A tryptophan stands out from a largely hydrophobic helix near the N-terminus of the target, a bacterial DUF1499 domain-containing protein. Beside it lies a more mixed surface of loops and strands, and the starting design, a 65-residue minibinder with two helices, lay across both regions. All structures and binding effects described here were computed, and none was measured.

Target sequence: MRRTFTLILLLSFCWLTSISPAQASLFSFSGSRPTNLGLHNDRLTECPSTPNCVNSFSSDSTHAIAPLKSSNIEKAFADLKQVIESQPRTKIIESTENYLYAEFTSKLMGFVDDVEFYLDKTSKAIQVRSASRLGESDLGVNRQRIESIRTQLSENVT

Starting binder: KKYTEEDYTDILRLINFGLEEMIKADKLIIKIFRKKGYSEEEINKILEINHYQFFILLLLILKNQ

The two are predicted to dock like this:
């Protein structure tokens, strides 16, 4: 009984060890910042097999999402930074003339999604990747975020 | 306390994450205890206790958010 109970508590704590110490969140599921993000040969990193990722370079229906397009893509990329900074619980990690990486943290549980934007002058579009660190299902949050940003940018064009 | 649609989505993400992790833990428990010669009845009892503890931990996380 006591030995079996101790083993069960240890196995339950294995579940909890997937949770890294939260930053300012009360109790959070932030995970660890990926080390494989960024631009590689003018592309964003491929999505993993899990459905909690959207990528404008992907062609499959699970991960594919349209890039952000504008009649003035350079202005749209400049406006994008302000749109991202206006979002609650966002943190810019990297910002250059053609690349923007931000963390989005959920309000209650502190799930972190990693969001990248690449100003692709060849295609005259902003390529996007939005992916969750933990779990498999994001309930469409990453796609919904990109579509919300698309809408906010289109309101600024006219 | 009044929850927004975003808050309910976040709670559901936690529930899904917990279930996904519980499935992984179940597979590991089964593998280890079968190798040690435990019966299927003993293994099922261990799984039931672990599921109950996961459920309690989930409720505590939600309460203390």
């Amino acid at each position: 009984m006591r030995r079996t109970f101790t083993l069960i508590l240890l196995l339950s704590f294995c579940w909890l060890t997937s949770i890294s110490p939260a930053q300012a969140s009360l109790f959070s599921f932030s995970g660890s910042r990926p080390t494989n993000l960024g631009l590689h040969n003018d592309r964003l990193t491929e999505c993993p097999s899990t459905p909690n990722c959207v990528n404008s370079f992907s062609s499959d229906s699970t991960h594919a999402i349209a890039p952000l397009k504008s009649s003035n893509i350079e202005k749209a990329f400049a406006d994008l930074k302000q749109v991202i900074e206006s979002q609650p619980r966002t943190k810019i990690i990297e910002s250059t003339e053609n690349y923007l990486y931000a963390e989005f943290t959920s309000k209650l549980m502190g799930f972190v999604d990693d969001v990248e934007f690449y100003l692709d002058k060849t295609s005259k579009a902003i390529q996007v990747r939005s992916a969750s660190r933990l779990g498999e299902s994001d309930l469409g949050v990453n796609r919904q975020r990109i579509e919300s940003i698309r809408t906010q940018l289109s309101e600024n064009v006219t | 306390k009044k929850y927004t649609e975003e808050d309910y989505t976040d709670i559901l993400r936690l529930i899904n994450f917990g279930l996904e992790e519980m499935i992984k833990a179940d597979k590991l428990i089964i593998k280890i205890f079968r190798k040690k010669g435990y019966s299927e009845e003993e293994i099922n009892k261990i799984l039931e206790i672990n599921h109950y503890q996961f459920f309690i931990l989930l409720l505590l996380i939600l309460k203390n958010q």

Each variant carried several swaps in the binder and was compared with its parent, the best design up to that point.

## Variant 1

The run began with D10N, I46K and F54L. Binder Asp10 had hydrogen-bonded to target Ser106 and the backbone of Leu108 and Met109, while Ile46 grazed target Ile8 and Phe54 lay against the tryptophan, Trp15. These swaps were predicted to leave the binder holding the target far less tightly. No reliable pose emerged. I suspect the target loop prefers a carboxylate to an amide, though the other swaps may have contributed.

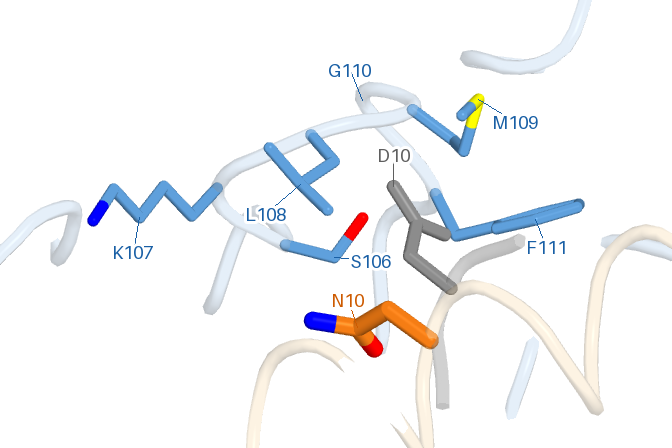
D10N beside target Ser106, Leu108 and Met109, with the old side chain gray, the new one orange and target residues blue. Each close-up shows one of several predicted models, with close polar atoms joined by dashes; the text goes by what most predictions agree on, which may be fewer bonds.

## Variant 2

Next came D10L, R13Y, M22K and I46R. Besides Asp10 and Ile46, this replaced binder Met22, which had no steady partner, and Arg13, which salt-bridged target Asp113, hydrogen-bonded to Ser132 and rested on Phe111 and Leu139. Relative to the parent, the variant was expected to bind much worse. It could not be placed with confidence, plausibly because neighbouring polar anchors went together.

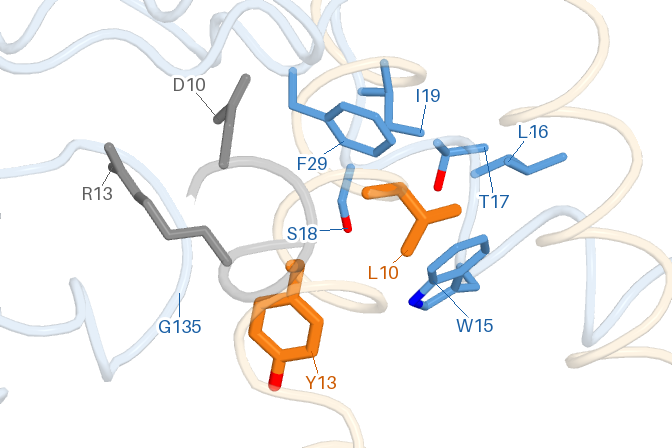
R13Y and D10L overlaid on the parent's pose, with target Trp15, Ser18, Phe29 and Gly135.

## Variant 3

R13I was combined with F17N and F33I. Binder Phe17 had nestled among target Phe29, Phe111, Leu134 and Gly135, whereas Phe33 only brushed target Leu7. Here the prediction was that binding went sharply down. The complex was ill-defined, and the likely cost was losing both the arginine's salt bridge and the ring at binder position 17.

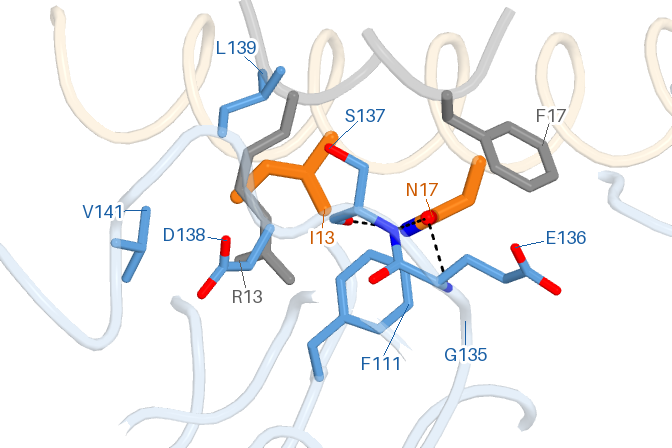
R13I and F17N near target Phe111, Gly135 and Leu139.

## Variant 4

The swaps were L14V, I29V, N64F and Q65Y. Binder Leu14 had sat against target Phe29, Met109 and Phe111. Ile29 and Asn64 skimmed target Leu11 and Leu26 respectively, and Gln65 met target Leu108. The set was predicted to loosen binding.

Both new aromatics reached target Phe27, and Val14 kept the leucine's partners, but binder Phe17 lost target Phe111. Extra contact at the tail may not have made up for thinner packing in the middle.

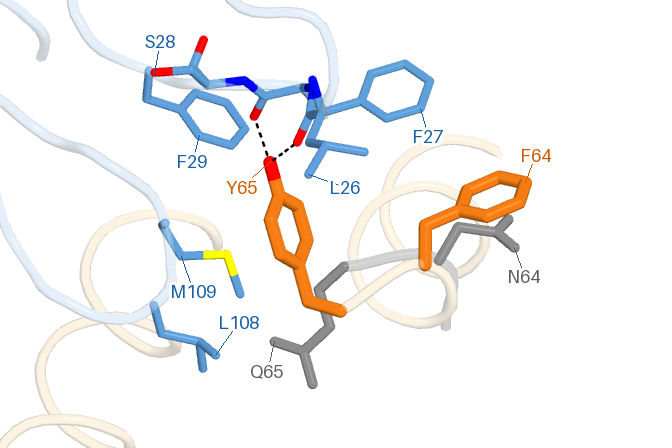
Q65Y and N64F with target Phe27, Leu108 and Met109.

## Variant 5

E21Q and F54H changed residues lying against target Trp15, and N64Q changed one at the edge of target Leu26. Relative to the starting design, this variant was predicted to bind better, and it became the parent.

Gln21 and His54 stayed on the tryptophan, His54 also reached target Ser12, and Gln64 had no steady contact. Binder Phe33 and Ile46 settled onto target Leu7 and Thr4 respectively. Removing a charge beside a hydrophobic helix may have helped, but no swap was tested alone.

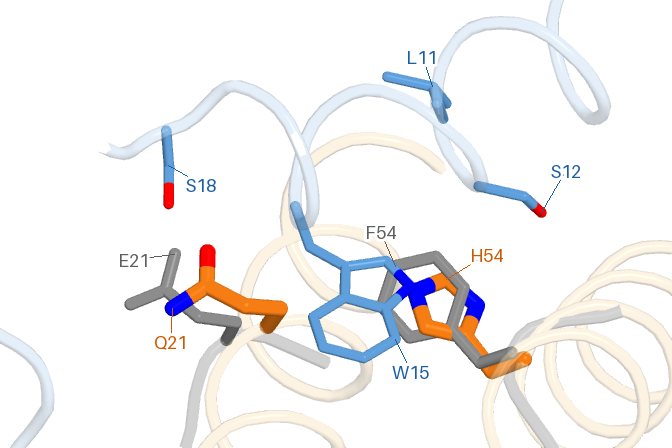
F54H and E21Q around target Ser12 and Trp15.

## Variant 6

K24L, I46R and Q65E followed. Binder Lys24 had just reached target Glu136, Ile46 lay on target Thr4 and Ile8, and Gln65 now rested on target Met109. The computed call was that binding went down. Arg46 and Glu65 kept the same partners, and Leu24 had none. The contacts explain little, although charges may be unwelcome beside these mostly nonpolar groups.

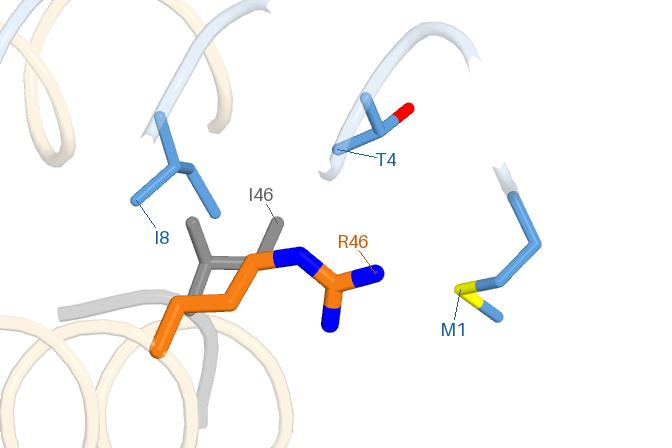
I46R beside target Met1, Thr4 and Ile8.

## Variant 7

This variant carried R13T, L57Y, I61V and Q65N. Binder Arg13 had paired with target Asp113, Leu57 touched target Trp15, Ile61 spanned target Trp15, Phe27 and Phe29, and Gln65 met target Met109. As modelled, the swaps weakened the binder's hold.

Thr13 retained only target Phe111, and Val61 only target Phe29. Tyr57 added target Leu16 and Ile19, and new polar bonds formed to target Lys107, but these apparently did not repay what the shorter side chains gave up.

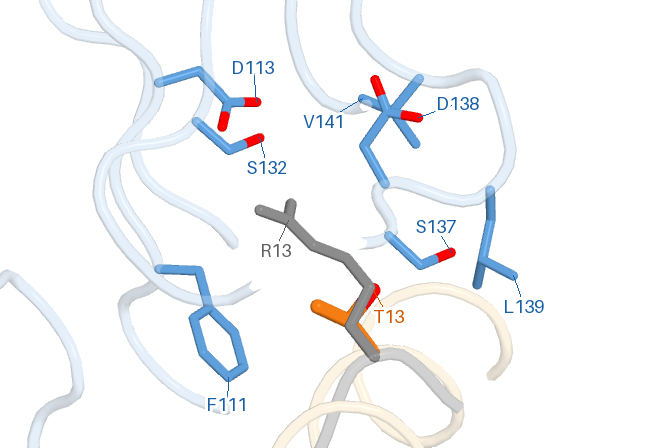
R13T with target Phe111, Asp113, Ser132 and Leu139.

## Variant 8

D10Y and F17I replaced the binder's loop-binding aspartate and its ring against target Phe29 and Leu134. With them came A25G, at the fringe of target Leu11, and F33L, on target Thr4 and Leu7. Relative to the parent, predicted binding was far worse. There was no dependable pose. Tyrosine seems a poor substitute for a compact carboxylate, and glycine may also have destabilized the helix.

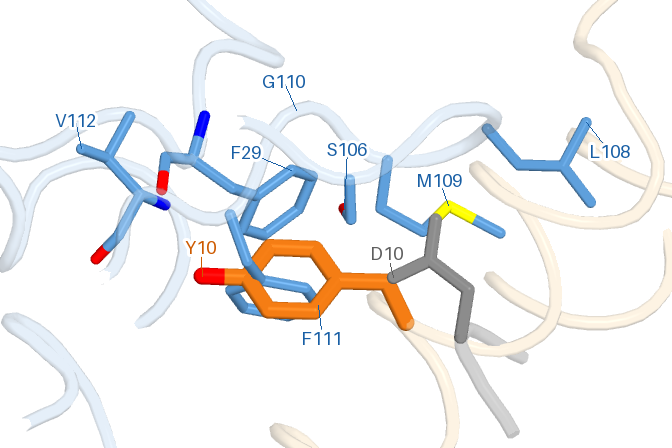
D10Y overlaid on the parent's pose, near target Ser106, Leu108 and Met109.

## Variant 9

D10H and R13K changed the partners of target Ser106 and Asp113. N16D altered a residue that skimmed target Ser137 and Leu139, and I46A one on target Thr4 and Ile8. Predicted binding fell steeply, and the binder's placement became uncertain. Lysine keeps arginine's charge without its hydrogen-bonding geometry, though losing Asp10 might have been damaging enough.

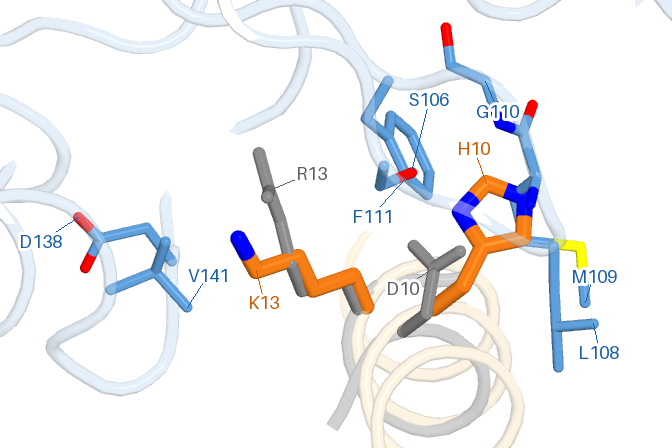
R13K and D10H overlaid on the parent's pose, with target Ser106, Phe111 and Asp138.

## Variant 10

R13M and L14Y, both at positions over target Phe111, came with E20D. Binder Glu20 had hydrogen-bonded to the backbone of target Glu136 and Ser137. Together they were expected to leave the binder much more weakly bound. No convincing complex formed. Methionine cannot make a salt bridge, aspartate may fall short of that backbone, and tyrosine may bury an unpaired hydroxyl.

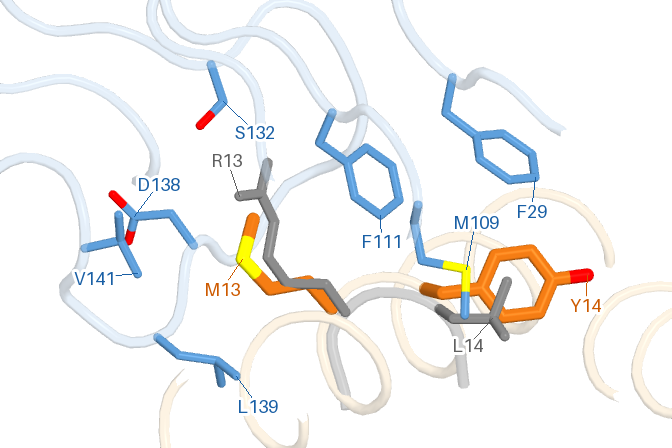
R13M and L14Y with target Phe29, Met109, Phe111 and Ser132.

## Variant 11

Here the swaps were E6D, E20M, I49V and I61Q. Binder Glu6 had salt-bridged target Arg89, Glu20 held the target's Glu136 loop, Ile49 lay on target Phe5 and Ile8, and Ile61 on target Trp15, Phe27 and Phe29. Against the parent, the variant was computed to bind far worse. Without a trustworthy pose, I can only suggest that removing Glu20's hydrogen bonds and putting an amide among aromatics both hurt.

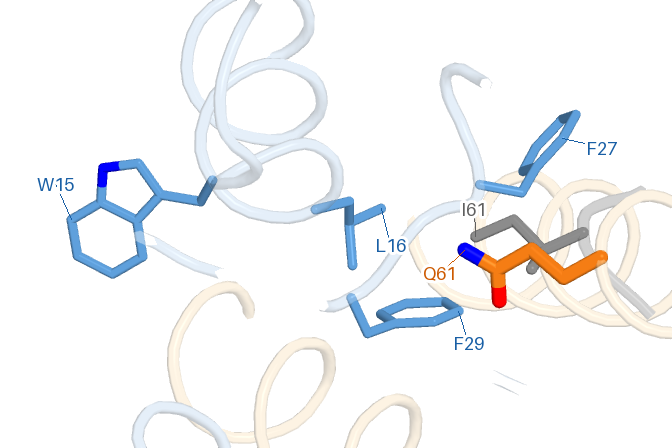
I61Q among target Trp15, Phe27 and Phe29.

## Variant 12

L14F, N16V, Q53F and Q65V were tried together. Binder Leu14 had contacted target Phe29, Met109 and Phe111, and Asn16 grazed target Ser137 and Leu139. Gln53 touched target Leu9 and hydrogen-bonded to Ser12, while Gln65 lay on target Met109. The prediction was that binding went up, making this the new parent.

Phe14 kept the leucine's partners and added target Trp15, plausibly tying the hydrophobic patches together, though the credit must be shared. Phe53 gave up the hydrogen bond, and the valines found no new partners. Elsewhere, binder Asp7 and Asp10 engaged target Lys107, and Tyr3 met target Leu108.

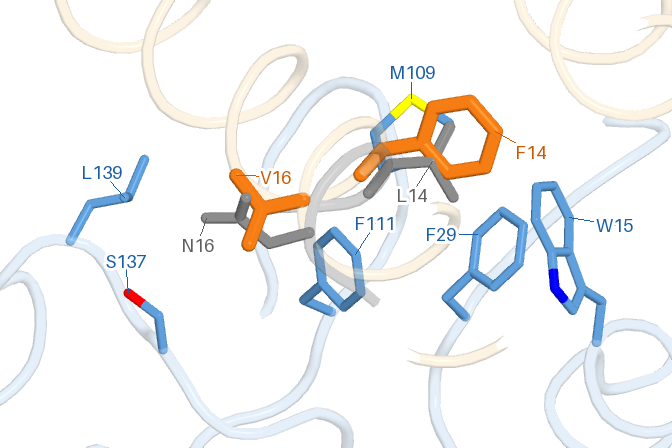
L14F and N16V with target Trp15, Phe29, Phe111 and Leu139.

## Variant 13

Q21F, I61L and Q64R came next. Binder Gln21 had touched target Trp15, Ile61 the target's aromatic cluster, and Gln64 target Leu26 and Phe27. These swaps were predicted to make binding less tight.

Phe21 added target Leu11 and Cys14, but Leu61 traded target Trp15 and Phe29 for Ile19, and binder His54 lost a hydrogen bond it had been making to Trp15. A disturbed fit around the tryptophan may have outweighed the gains.

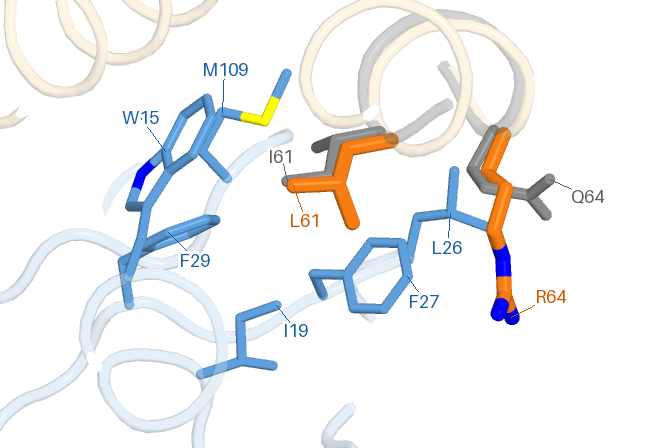
I61L and Q64R near target Trp15, Ile19, Leu26 and Phe27.

## Variant 14

The swaps were I11V, F17Y and I46Q. Binder Ile11 had leaned on target Leu108, Phe17 on a pocket that now included target Ser18, and Ile46 on target Thr4 and Ile8. The variant was expected to bind about as well as the parent, which was kept.

Tyr17 stayed in the pocket and hydrogen-bonded to target Ser18, and Gln46 bonded to target Thr4. Reduced packing at binder positions 11 and 46 may have offset those bonds.

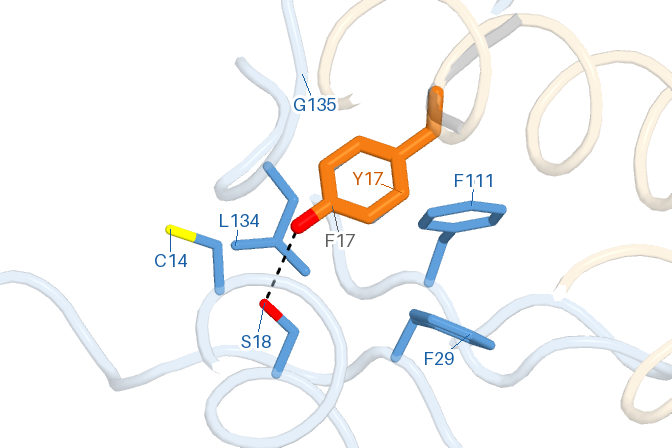
F17Y with target Ser18, Phe29, Phe111 and Leu134.

## Variant 15

Y3W, F14E and Q21V changed residues resting, respectively, on target Leu108, the patch around target Phe29, and target Trp15. The computed verdict was a large drop in binding, with no well-defined pose. Burying a carboxylate at binder position 14 is the likeliest cause, although it was not isolated.

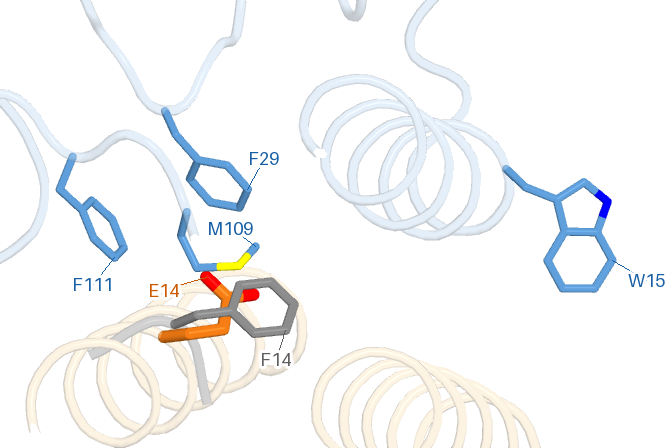
F14E among target Trp15, Phe29, Met109 and Phe111.

## Variant 16

D7E was joined by K24S and L60Y. Binder Asp7 had salt-bridged target Lys107 and touched Leu108, while Lys24 and Leu60 only brushed target Glu136 and Phe27. The swaps left predicted binding about as tight as before, and were not carried forward. Glu7 preserved the bridge, Tyr60 settled on target Phe27 and Ser24 made no steady contact, suggesting some latitude at the rim.

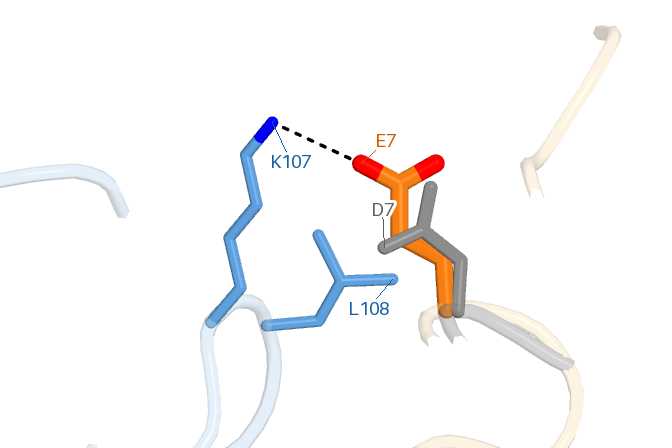
D7E beside target Lys107 and Leu108.

## Variant 17

This variant combined V16F, F17R and A25S. Binder Phe17 had filled its pocket, whereas Val16 lightly touched target Ser137 and Leu139, and Ala25 target Leu11. Relative to the parent, the variant was predicted to bind much worse.

Arg17 hydrogen-bonded to target Ser18 but kept none of the ring's packing, and binder Asp10 and Glu20 each lost some backbone bonding. Phe16 and Ser25 closed onto target Leu139 and Leu11, so the vacated pocket seems the main problem.

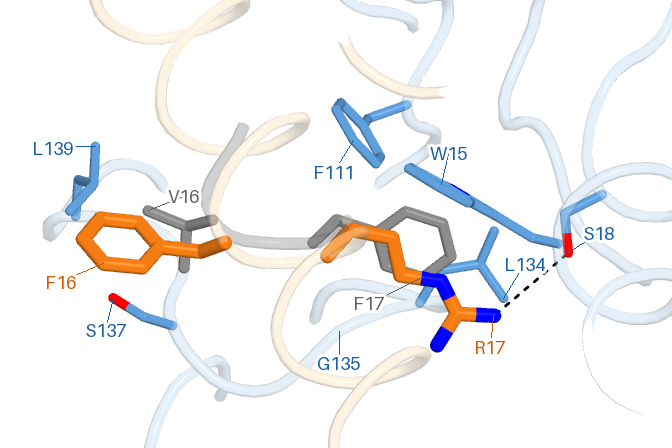
F17R and V16F with target Ser18, Phe111, Leu134 and Leu139.

## Variant 18

A25S, beside target Leu11, appeared again with T9I and L58M. Binder Thr9 had skimmed target Leu139 and Val141, and Leu58 lay on target Trp15. Predicted binding rose, and the variant became the parent.

Ser25 sat more closely on target Leu11, while Ile9 and Met58 kept their predecessors' contacts. Binder Val65 gained target Leu108, but some packing on target Leu9 and Leu139 was lost. These small shifts do not clearly explain the gain.

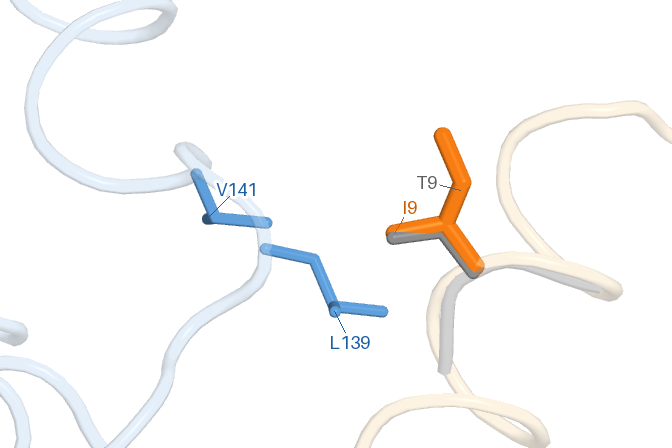
T9I beside target Leu139 and Val141.

## Variant 19

D10K and E20K reversed the charges of the binder residues holding the target's loop backbones, while Q21N and I61V shortened side chains on target Trp15. The swaps were predicted to leave the binder far less tightly bound, and were dropped. No credible pose remained, presumably because lysine cannot accept hydrogen bonds from backbone amides.

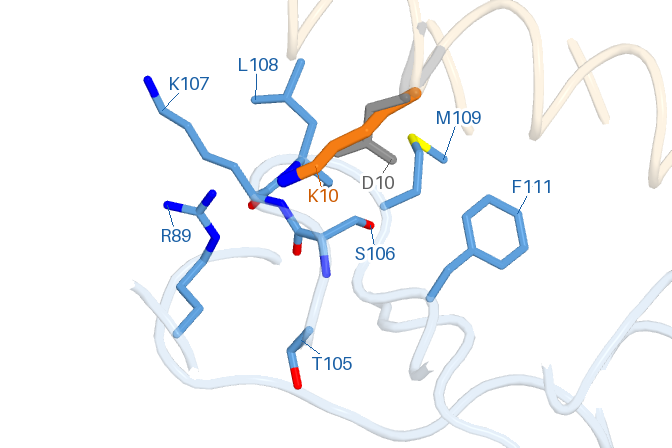
D10K overlaid on the parent's pose, near target Ser106, Lys107, Leu108 and Met109.

## What the target wants

The best design was variant 18, predicted to bind far better than the start. It accumulated E21Q, F54H and N64Q, then L14F, N16V, Q53F and Q65V, and finally T9I, A25S and L58M.

Final binder: KKYTEEDYIDILRFIVFGLEQMIKSDKLIIKIFRKKGYSEEEINKILEINHYFHFILMLLILKQV

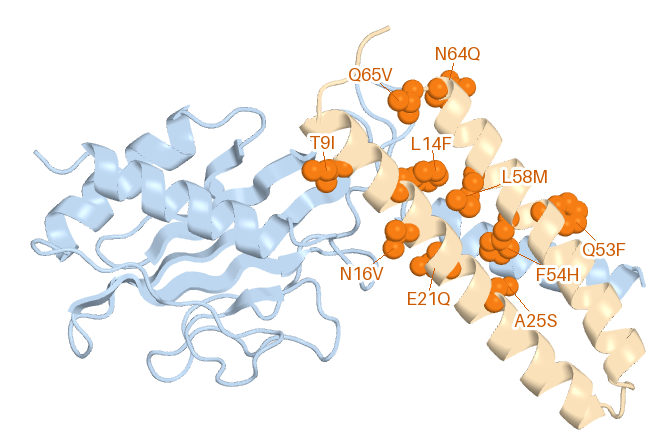
The final complex, with the target pale blue, the binder pale orange and side chains that differ from the start as orange spheres.

Because swaps always came in groups, the preferences of single positions are inferences. The predictions favor a first helix with charged anchors flanking an aromatic centre. Binder Asp10 holds target Ser106 and the backbone from Lys107 to Met109, Arg13 pairs with target Asp113 and Ser132, and Glu20 holds the backbone of target Glu136 and Ser137. Every variant that replaced one of these fared worse, even when the substitute was asparagine, lysine or aspartate, respectively.

In the centre, the predictions favor phenylalanine at binder position 14, spanning target Trp15, Phe29, Met109 and Phe111, and phenylalanine or tyrosine at 17. Around the tryptophan they favor a neutral Gln21, a hydrogen-bonding His54, and hydrophobic Leu57, Met58 and Ile61 on the binder. Rim positions such as 7, 24 and 60 appear more forgiving.

On this computed evidence, a designer should avoid shortening, neutralizing or reversing the anchors, putting charge at 14 or 17, or giving up Ile61's fit against the target's aromatics in exchange for more contact at the edges.